Student: The target is a bacterial DUF1805 domain-containing protein, or possibly one domain of it: MIKVKKIRAGKRFVEALWVKLQSKNFILLRGARGYVMCGYLNLKAAEKFKDTAVKITGASTIEEALRTRVASCTSPARRLGIYKGQPIKEVLKIIA

The starting design is a 64-residue minibinder: MSEEEKLEKSFEKVMKGMMDGGEISDELKKDMKEVFELAKKNKLSDEELKLILSFFKIMIKMLA

Folding the sequences together gives this model.
């Protein structure tokens, strides 16, 4: 099953993609300035391409992703004030 | 099998191909095209298709 929805982040929105996979669900939260992705993200590669990328783990639903915190992120994300342990709801306002 | 199940399986096939490979093959490109064809059959909106495309562009960078 594939689900797409918009999530309000202050005055802007991010787009959420959720895909049901056999072992775990894939989640992407895409804003104009960066993205949050579940554990499939190769952060080393994202860093090489200078993406504003944020990794989360352990979320199976969009709602769980919204309640979790940054597991790790790229240098461009850190330059925007994103940090390990930061609530994802705050991150969405930065990348929206 | 329903059109929704076909779309789900085609997306899983792309995800597995990306996780297994270190490069963008012709087979992976073909599988991505199938996702878009099935997404259209499932009447996903242009906005939804653009989100899937954005995701594939991100993943292609990860394979490079």
């Amino acid at each position: 099953m594939i689900k797409v929805k918009k999530i309000r982040a202050g005055k802007r929105f991010v787009e959420a993609l959720w895909v049901k996979l056999q072992s775990k669900n894939f989640i992407l939260l895409r804003g104009a300035r960066g993205y949050v992705m579940c554990g499939y993200l190769n952060l080393k590669a994202a860093e090489k391409f200078k993406d504003t990328a944020v990794k989360i783990t352990g979320a199976s639903t969009i709602e769980e992703a919204l309640r979790t915190r940054v597991a790790s992120c790229t240098s461009p994300a850190r330059r925007l004030g994103i940090y390990k342990g930061q609530p994802i709801k705050e991150v969405l306002k930065i990348i929206a | 099998m329903s059109e929704e199940e076909k779309l789900e399986k085609s997306f899983e096939k792309v995800m597995k191909g990306m996780m297994d490979g270190g490069e963008i093959s012709d087979e992976l490109k073909k599988d991505m095209k199938e996702v878009f064809e099935l997404a259209k059959k499932n009447k996903l909106s242009d906005e939804e298709l653009k989100l899937i495309l954005s995701f594939f562009k991100i993943m292609i960078k990860m394979l490079a």

Where do they meet?

Tutor: The binder's first and third helices cover hydrophobic target strand residues, including Ile2, Val4, Leu17, Phe26 and Met37. Nearby are the target's loop residues Leu21 and Tyr40 and its charged Glu15, Arg30 and Asp51. Every structure and outcome here is computed, not measured.

Student: The first step changes glutamate 12 to asparagine in helix 1, where Glu12 rests against target Leu21. How would affinity compare?

Tutor: Predicted affinity is roughly unchanged. Asn12 still touches target Leu21, so either side chain seems adequate here. The starting design stays the running best.

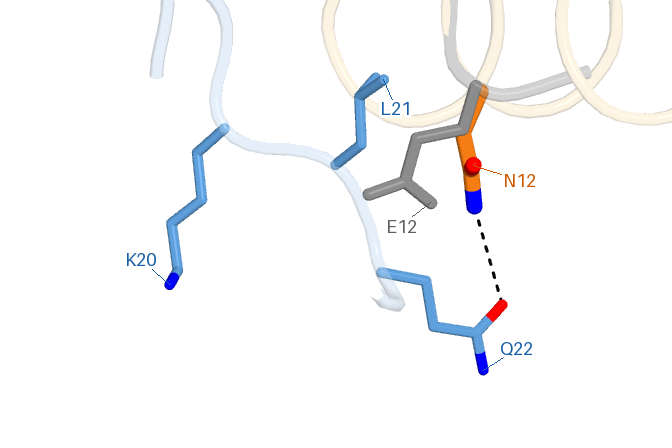
Glutamate 12 to asparagine, with the old side chain gray, the new one orange, and target Lys20, Leu21 and Gln22 blue. Only one of the repeated predictions is pictured each time, with dashes for its possible hydrogen bonds; some don't hold up in repeat predictions, and the text doesn't count them.

Student: Is binding preserved, improved or reduced by glutamate 8 to isoleucine with lysine 61 to phenylalanine? Glu8 hydrogen-bonds to target Met1's backbone, while Lys61, in helix 3, touches target Phe49 and pairs with target Asp51.

Tutor: Reduced, in the prediction, and no reliable pose emerges. Losing a hydrogen bond and a salt bridge could explain it, but their effects can't be separated.

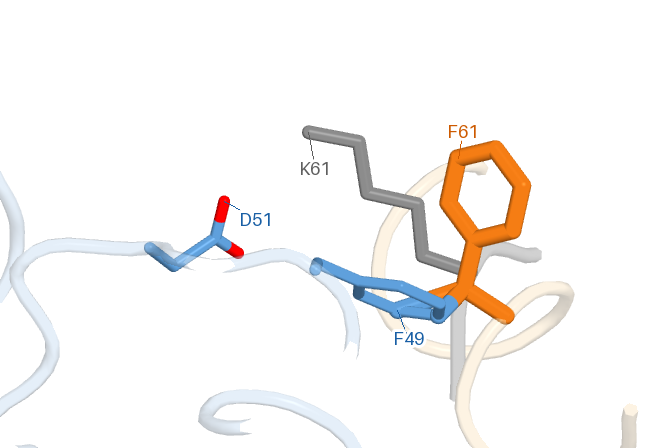
Lysine 61 to phenylalanine, beside target Phe49 and Asp51.

Student: What's the verdict on glutamate 12 to valine with isoleucine 58 to alanine? The old residues touch target Leu21 and Tyr35, respectively.

Tutor: Unfavourable, with weaker predicted binding. The binder's placement becomes uncertain. Alanine may leave a hydrophobic gap, though valine could also contribute.

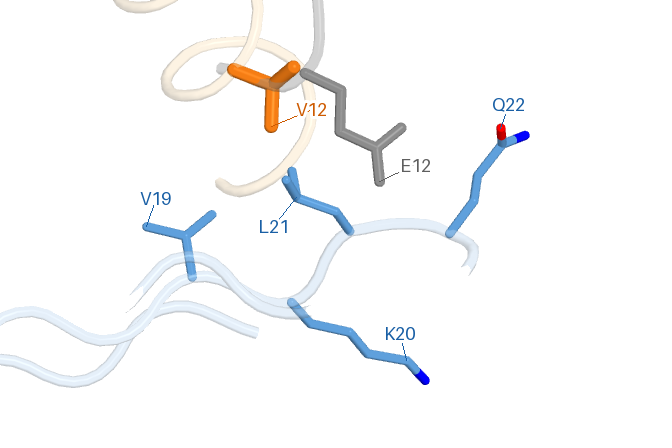
Glutamate 12 to valine, near target Val19, Lys20, Leu21 and Gln22.

Student: Imagine changing leucine 51 to methionine and phenylalanine 55 to valine, in helix 3. Leu51 contacts target Val4, Glu15, Leu17 and Arg30; Phe55 covers target Leu17, Phe26, Leu28 and Met37. How would affinity compare?

Tutor: Predicted affinity is higher, and both changes enter the running best. Met51 keeps target Val4, Glu15 and Leu17, while Val55 keeps only target Phe26. Binder Glu4 and Glu12 gain hydrogen bonds to target Met1 and Ser23, respectively, and binder Phe11 trades target Ile2 for Phe26, though some other packing is lost. Perhaps a flexible side chain beside a smaller one lets both helices settle differently.

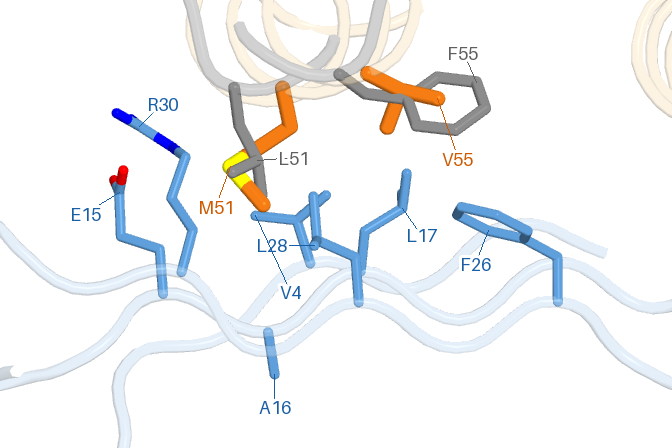
Leucine 51 to methionine and phenylalanine 55 to valine, with target Val4, Glu15, Leu17 and Phe26.

Student: How does binding respond to lysine 9 to glutamine with phenylalanine 11 to isoleucine? Lys9 grazes target Gln22, and Phe11 lies against target Val19 and Phe26.

Tutor: It is predicted to fall. Gln9 remains peripheral, Ile11 touches target Ile2 instead, and binder Met59 loses target Met37. The aromatic ring's lost reach is a plausible cause, though it isn't isolated.

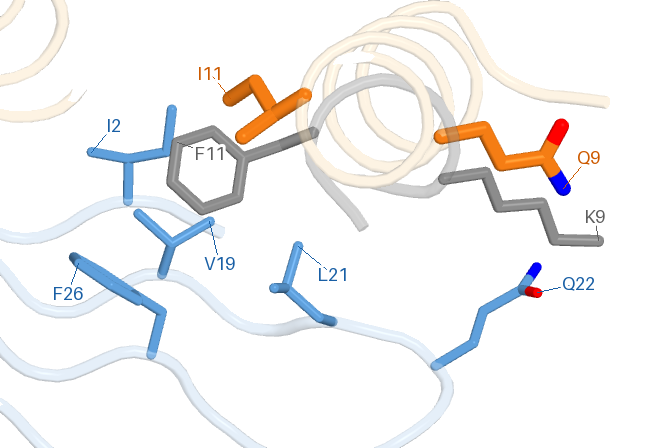
Phenylalanine 11 to isoleucine and lysine 9 to glutamine, with target Ile2, Val19, Gln22 and Phe26.

Student: What's the verdict on methionine 19 to glutamate with methionine 51 to histidine? Met19 touches target Tyr40; Met51 touches target Val4, Glu15 and Leu17.

Tutor: Strongly unfavourable, with much weaker predicted binding and no dependable pose. Both changes put polar groups where methionine meets largely nonpolar surface, probably making burial costly.

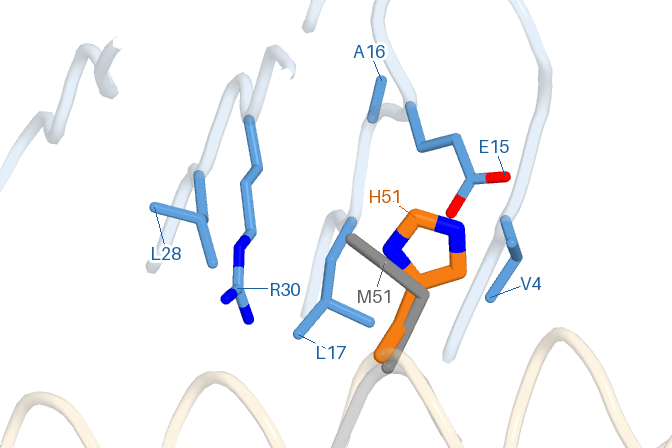
Methionine 51 to histidine, among target Val4, Glu15, Leu17 and Arg30.

Student: Imagine glutamate 12 to asparagine on the present running best. Glu12 now touches target Leu21 and hydrogen-bonds to target Ser23 and Gln22's backbone. How would affinity compare?

Tutor: Predicted affinity is lower. Asn12 keeps only the packing, and binder Glu4 loses target Met1. The same change probably costs more now because glutamate has hydrogen bonds to lose.

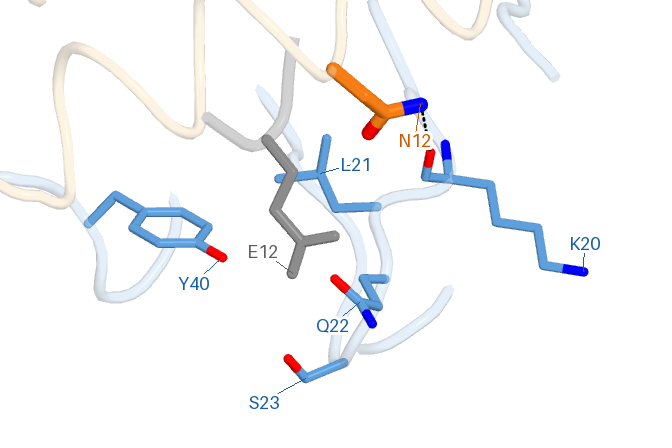
Glutamate 12 to asparagine, beside target Leu21, Gln22 and Ser23.

Student: Is binding preserved, improved or reduced by isoleucine 58 to leucine? Ile58 sits against target Leu28, Tyr35 and Met37.

Tutor: Reduced, as modelled. Leu58 keeps target Tyr35 and Met37 but misses Leu28. The two side chains are the same size, so where they branch seems to matter.

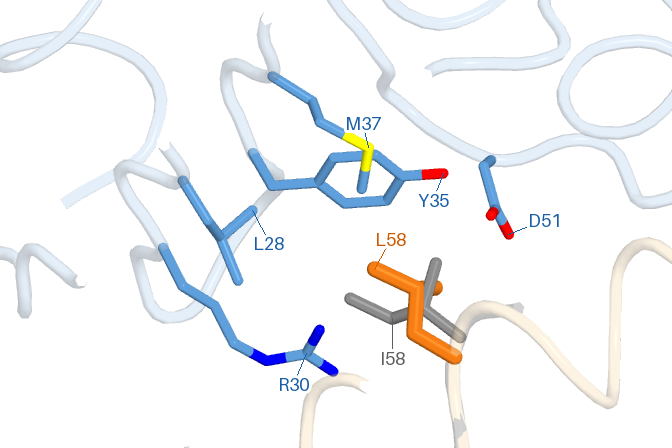
Isoleucine 58 to leucine, with target Leu28, Tyr35 and Met37.

Student: What's the verdict on methionine 51 to leucine with isoleucine 52 to valine? Met51 contacts target Val4, Glu15 and Leu17; Ile52 just brushes target Ile2.

Tutor: Unfavourable, with weaker computed binding. Leu51 adds target Arg30, but Val52 has no lasting contact, and the hydrogen bonds from binder Glu4 to target Met1 and binder Glu12 to target Ser23 disappear. Packing in helix 3 may influence how helix 1 sits.

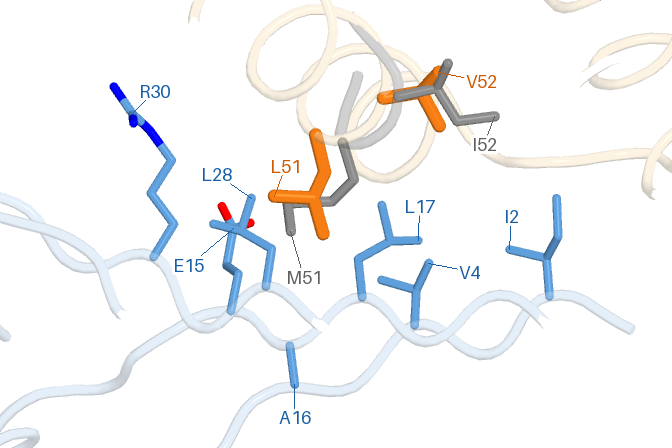
Methionine 51 to leucine and isoleucine 52 to valine, with target Ile2, Val4, Leu17 and Arg30.

Student: Suppose a step combines glutamate 12 to asparagine with methionine 62 to glutamine. Glu12 holds the target's Leu21 to Ser23 loop; Met62, near the end of helix 3, touches target Leu41, Ala45 and Ala46. How would affinity compare?

Tutor: Predicted affinity is comparable, so the running best stays. Asn12 loses the bond to target Ser23, while Gln62 hydrogen-bonds to the target backbone at Tyr40 and Asn42. A loss and a gain may cancel.

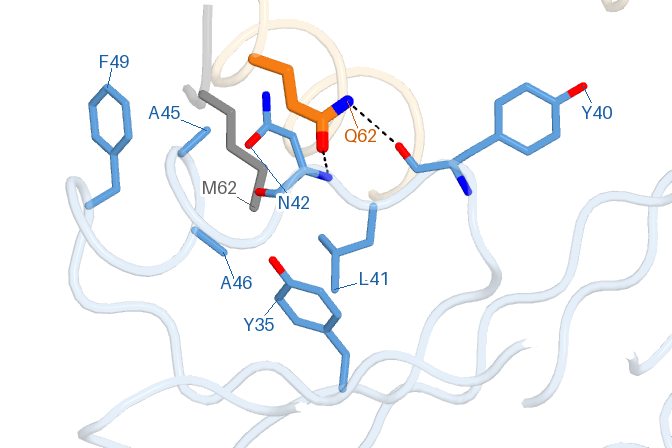
Methionine 62 to glutamine, near target Tyr40, Leu41, Asn42 and Ala45.

Student: What happens to binding after methionine 51 to arginine with isoleucine 58 to glycine? Met51 meets target Val4, Glu15 and Leu17; Ile58 meets target Leu28, Tyr35 and Met37.

Tutor: It is greatly reduced in the prediction, with no trustworthy pose. Arginine probably brings charge onto hydrophobic surface near target Arg30, while glycine removes a side chain and tends to loosen helices.

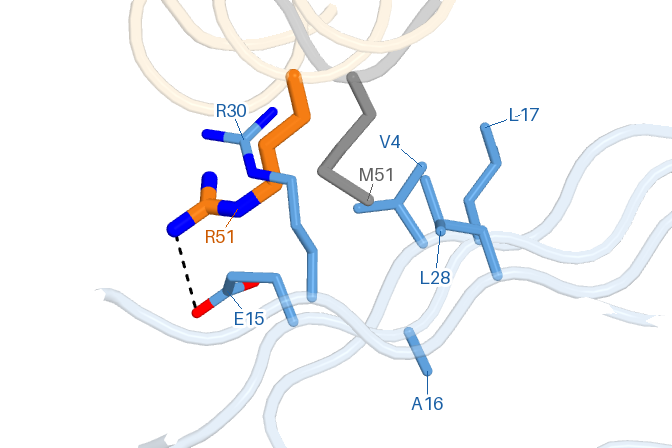
Methionine 51 to arginine, among target Val4, Glu15, Leu17 and Arg30.

Student: And the verdict on glutamate 8 to histidine? Glu8 hydrogen-bonds to target Met1's backbone.

Tutor: Unfavourable, with weaker predicted binding. Yet His8 keeps that bond and adds packing against target Met1, so the contacts don't explain the result.

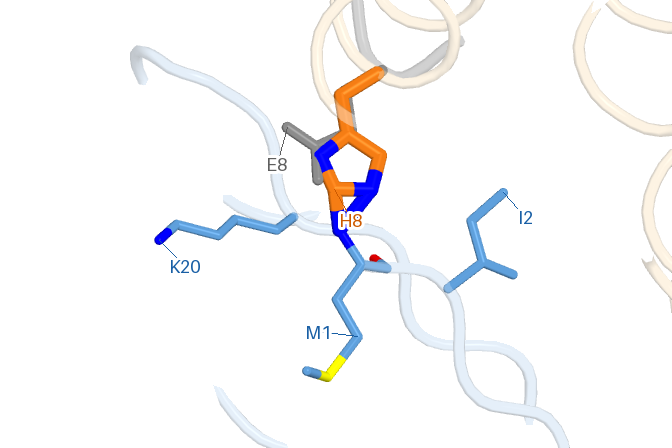
Glutamate 8 to histidine, beside target Met1, Ile2 and Lys20.

Student: Imagine glutamate 8 to methionine with glutamate 12 to aspartate. Glu8 bonds to target Met1, and Glu12 to target Gln22 and Ser23. How would affinity compare?

Tutor: Expected affinity is lower. Met8 lies against target Met1 and Ile2, and Asp12 against target Leu21, but neither keeps the hydrogen bonds. Methionine lacks the carboxylate, and aspartate may be too short.

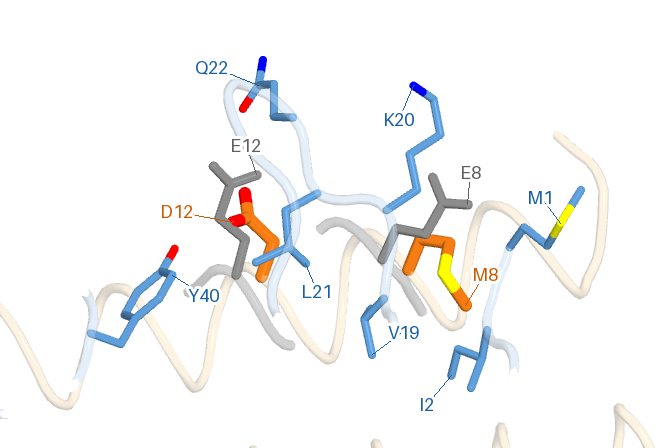
Glutamate 8 to methionine and glutamate 12 to aspartate, with target Met1, Ile2, Leu21 and Gln22.

Student: Is binding preserved, improved or reduced by methionine 62 to glutamine alone? Met62 touches target Leu41, Ala45 and Ala46.

Tutor: Improved, in the prediction, and Gln62 joins the running best. It hydrogen-bonds to target Asn42's backbone and rests against target Asn42 and Ala45. An amide seems to suit this loop's available backbone, which supports the idea that binder Asn12 offsets the benefit when the two are combined.

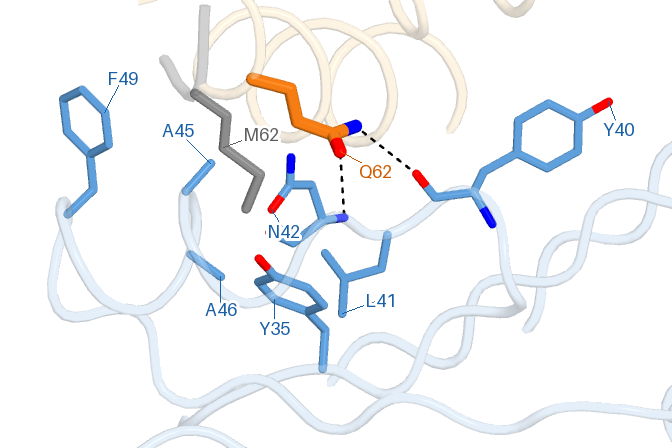
Methionine 62 to glutamine, with target Leu41, Asn42, Ala45 and Ala46.

Student: What's the verdict on serine 54 to glutamate with lysine 61 to glutamate? Ser54 hydrogen-bonds to target Arg30; Lys61 touches target Phe49 and forms a salt bridge with target Asp51.

Tutor: Unfavourable, with weaker modelled binding. Glu54 hardly engages target Arg30 despite their opposite charges. Glu61 keeps target Phe49 but puts negative charge beside target Asp51, probably turning attraction into repulsion.

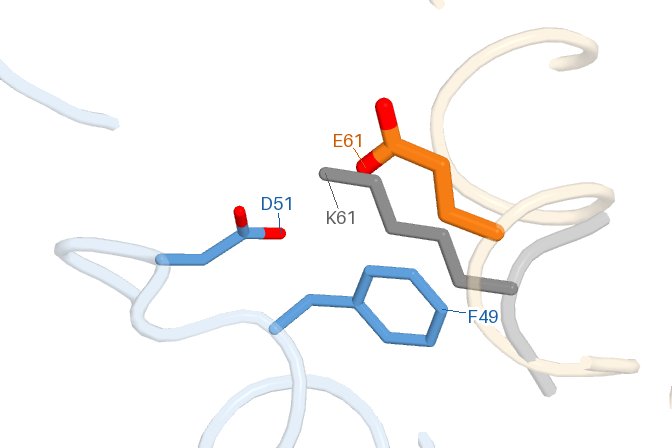
Lysine 61 to glutamate, beside target Phe49 and Asp51.

Student: Picture glutamate 4 to lysine with leucine 7 to proline, early in helix 1. Glu4 bonds to target Met1, and Leu7 touches target Ile2. How would affinity compare?

Tutor: Predicted affinity is far lower. Neither new residue holds a contact, and the binder shifts. Its Glu8 and Phe11 lose their hold, while its Glu27 and Asp31 pair with target Lys24. Proline may disrupt the helix, and the charge reversal may add to the cost.

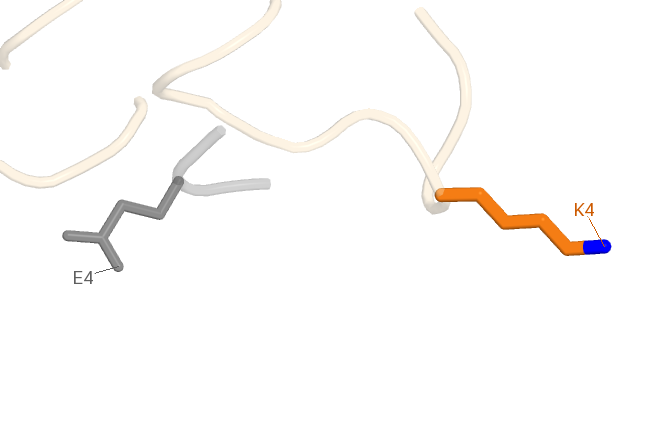
Glutamate 4 to lysine, with the old binder laid onto the new pose and no target residue near enough to draw.

Student: How does binding respond to methionine 15 to leucine with lysine 50 to arginine? Met15, in helix 1, touches target Phe26 and Tyr40; Lys50, in helix 3, has no regular partner on the target.

Tutor: It is predicted to improve, and both changes enter the running best. Leu15 touches the same rings and Arg50 still lacks a partner, so the contacts don't explain the gain. Leucine may lose less flexibility on binding, but neither change can be credited alone.

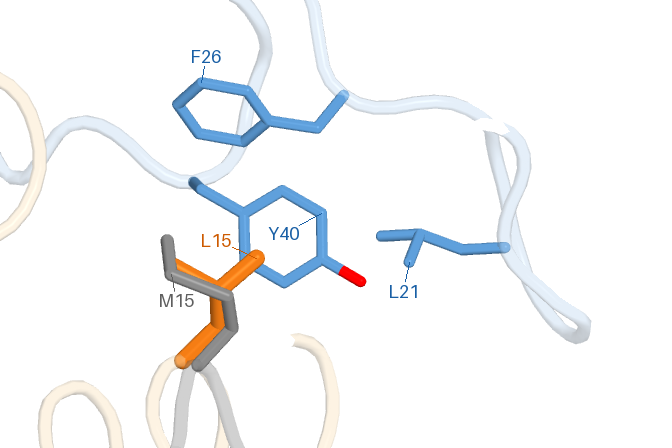
Methionine 15 to leucine, with target Leu21, Phe26 and Tyr40.

Student: What's the verdict on glutamate 48 to lysine? Glu48, in helix 3, leans on target Val4.

Tutor: Unfavourable, with weaker predicted binding. Lys48 keeps target Val4 and adds packing and a backbone hydrogen bond with target Ile2, while binder Met51 loses target Leu28. That loss might outweigh the additions, but the cause is uncertain.

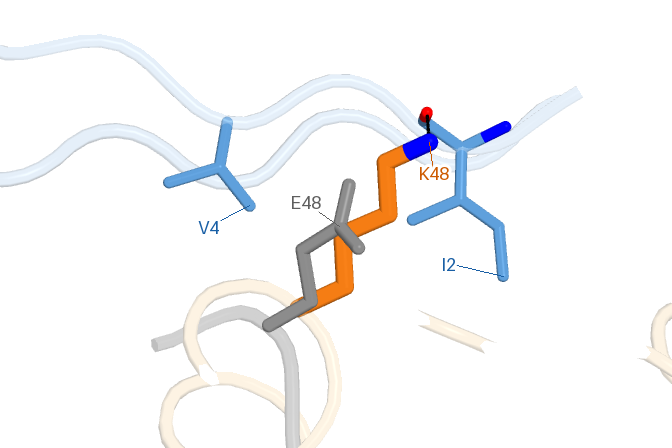
Glutamate 48 to lysine, beside target Ile2 and Val4.

Student: Which design comes out best overall?

Tutor: The one carrying Leu15, Arg50, Met51, Val55 and Gln62, predicted to bind far better than the start: MSEEEKLEKSFEKVLKGMMDGGEISDELKKDMKEVFELAKKNKLSDEELRMILSVFKIMIKQLA

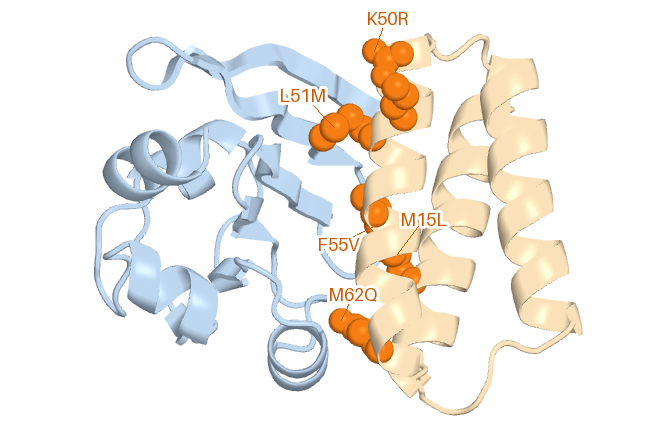
The whole final complex, with the target pale blue, the binder pale orange, and side chains that differ from the start as orange spheres.

Student: So what does this target want from a binder?

Tutor: The predictions favour a hydrophobic centre where shape counts for more than bulk. In binder helix 3, that means flexible Met51 together with small Val55 over the target's strands, and branched Ile58 against target Leu28, Tyr35 and Met37. In helix 1, it means aromatic Phe11 with nonpolar Leu15 and Met19, covering target Val19, Phe26 and Tyr40.

Around that centre, they favour polar side chains that reach their partners: Glu4 and Glu8 for target Met1, Glu12 for target Gln22 and Ser23, Ser54 for target Arg30, Lys61 for target Asp51, and Gln62 for target Asn42.

They disfavour leucine at binder position 58, histidine at 8 and lysine at 48. Less certainly, since the evidence comes from paired changes, they argue against polar or charged residues in the centre, proline or glycine in the contacting helices, and negative charge beside target Asp51.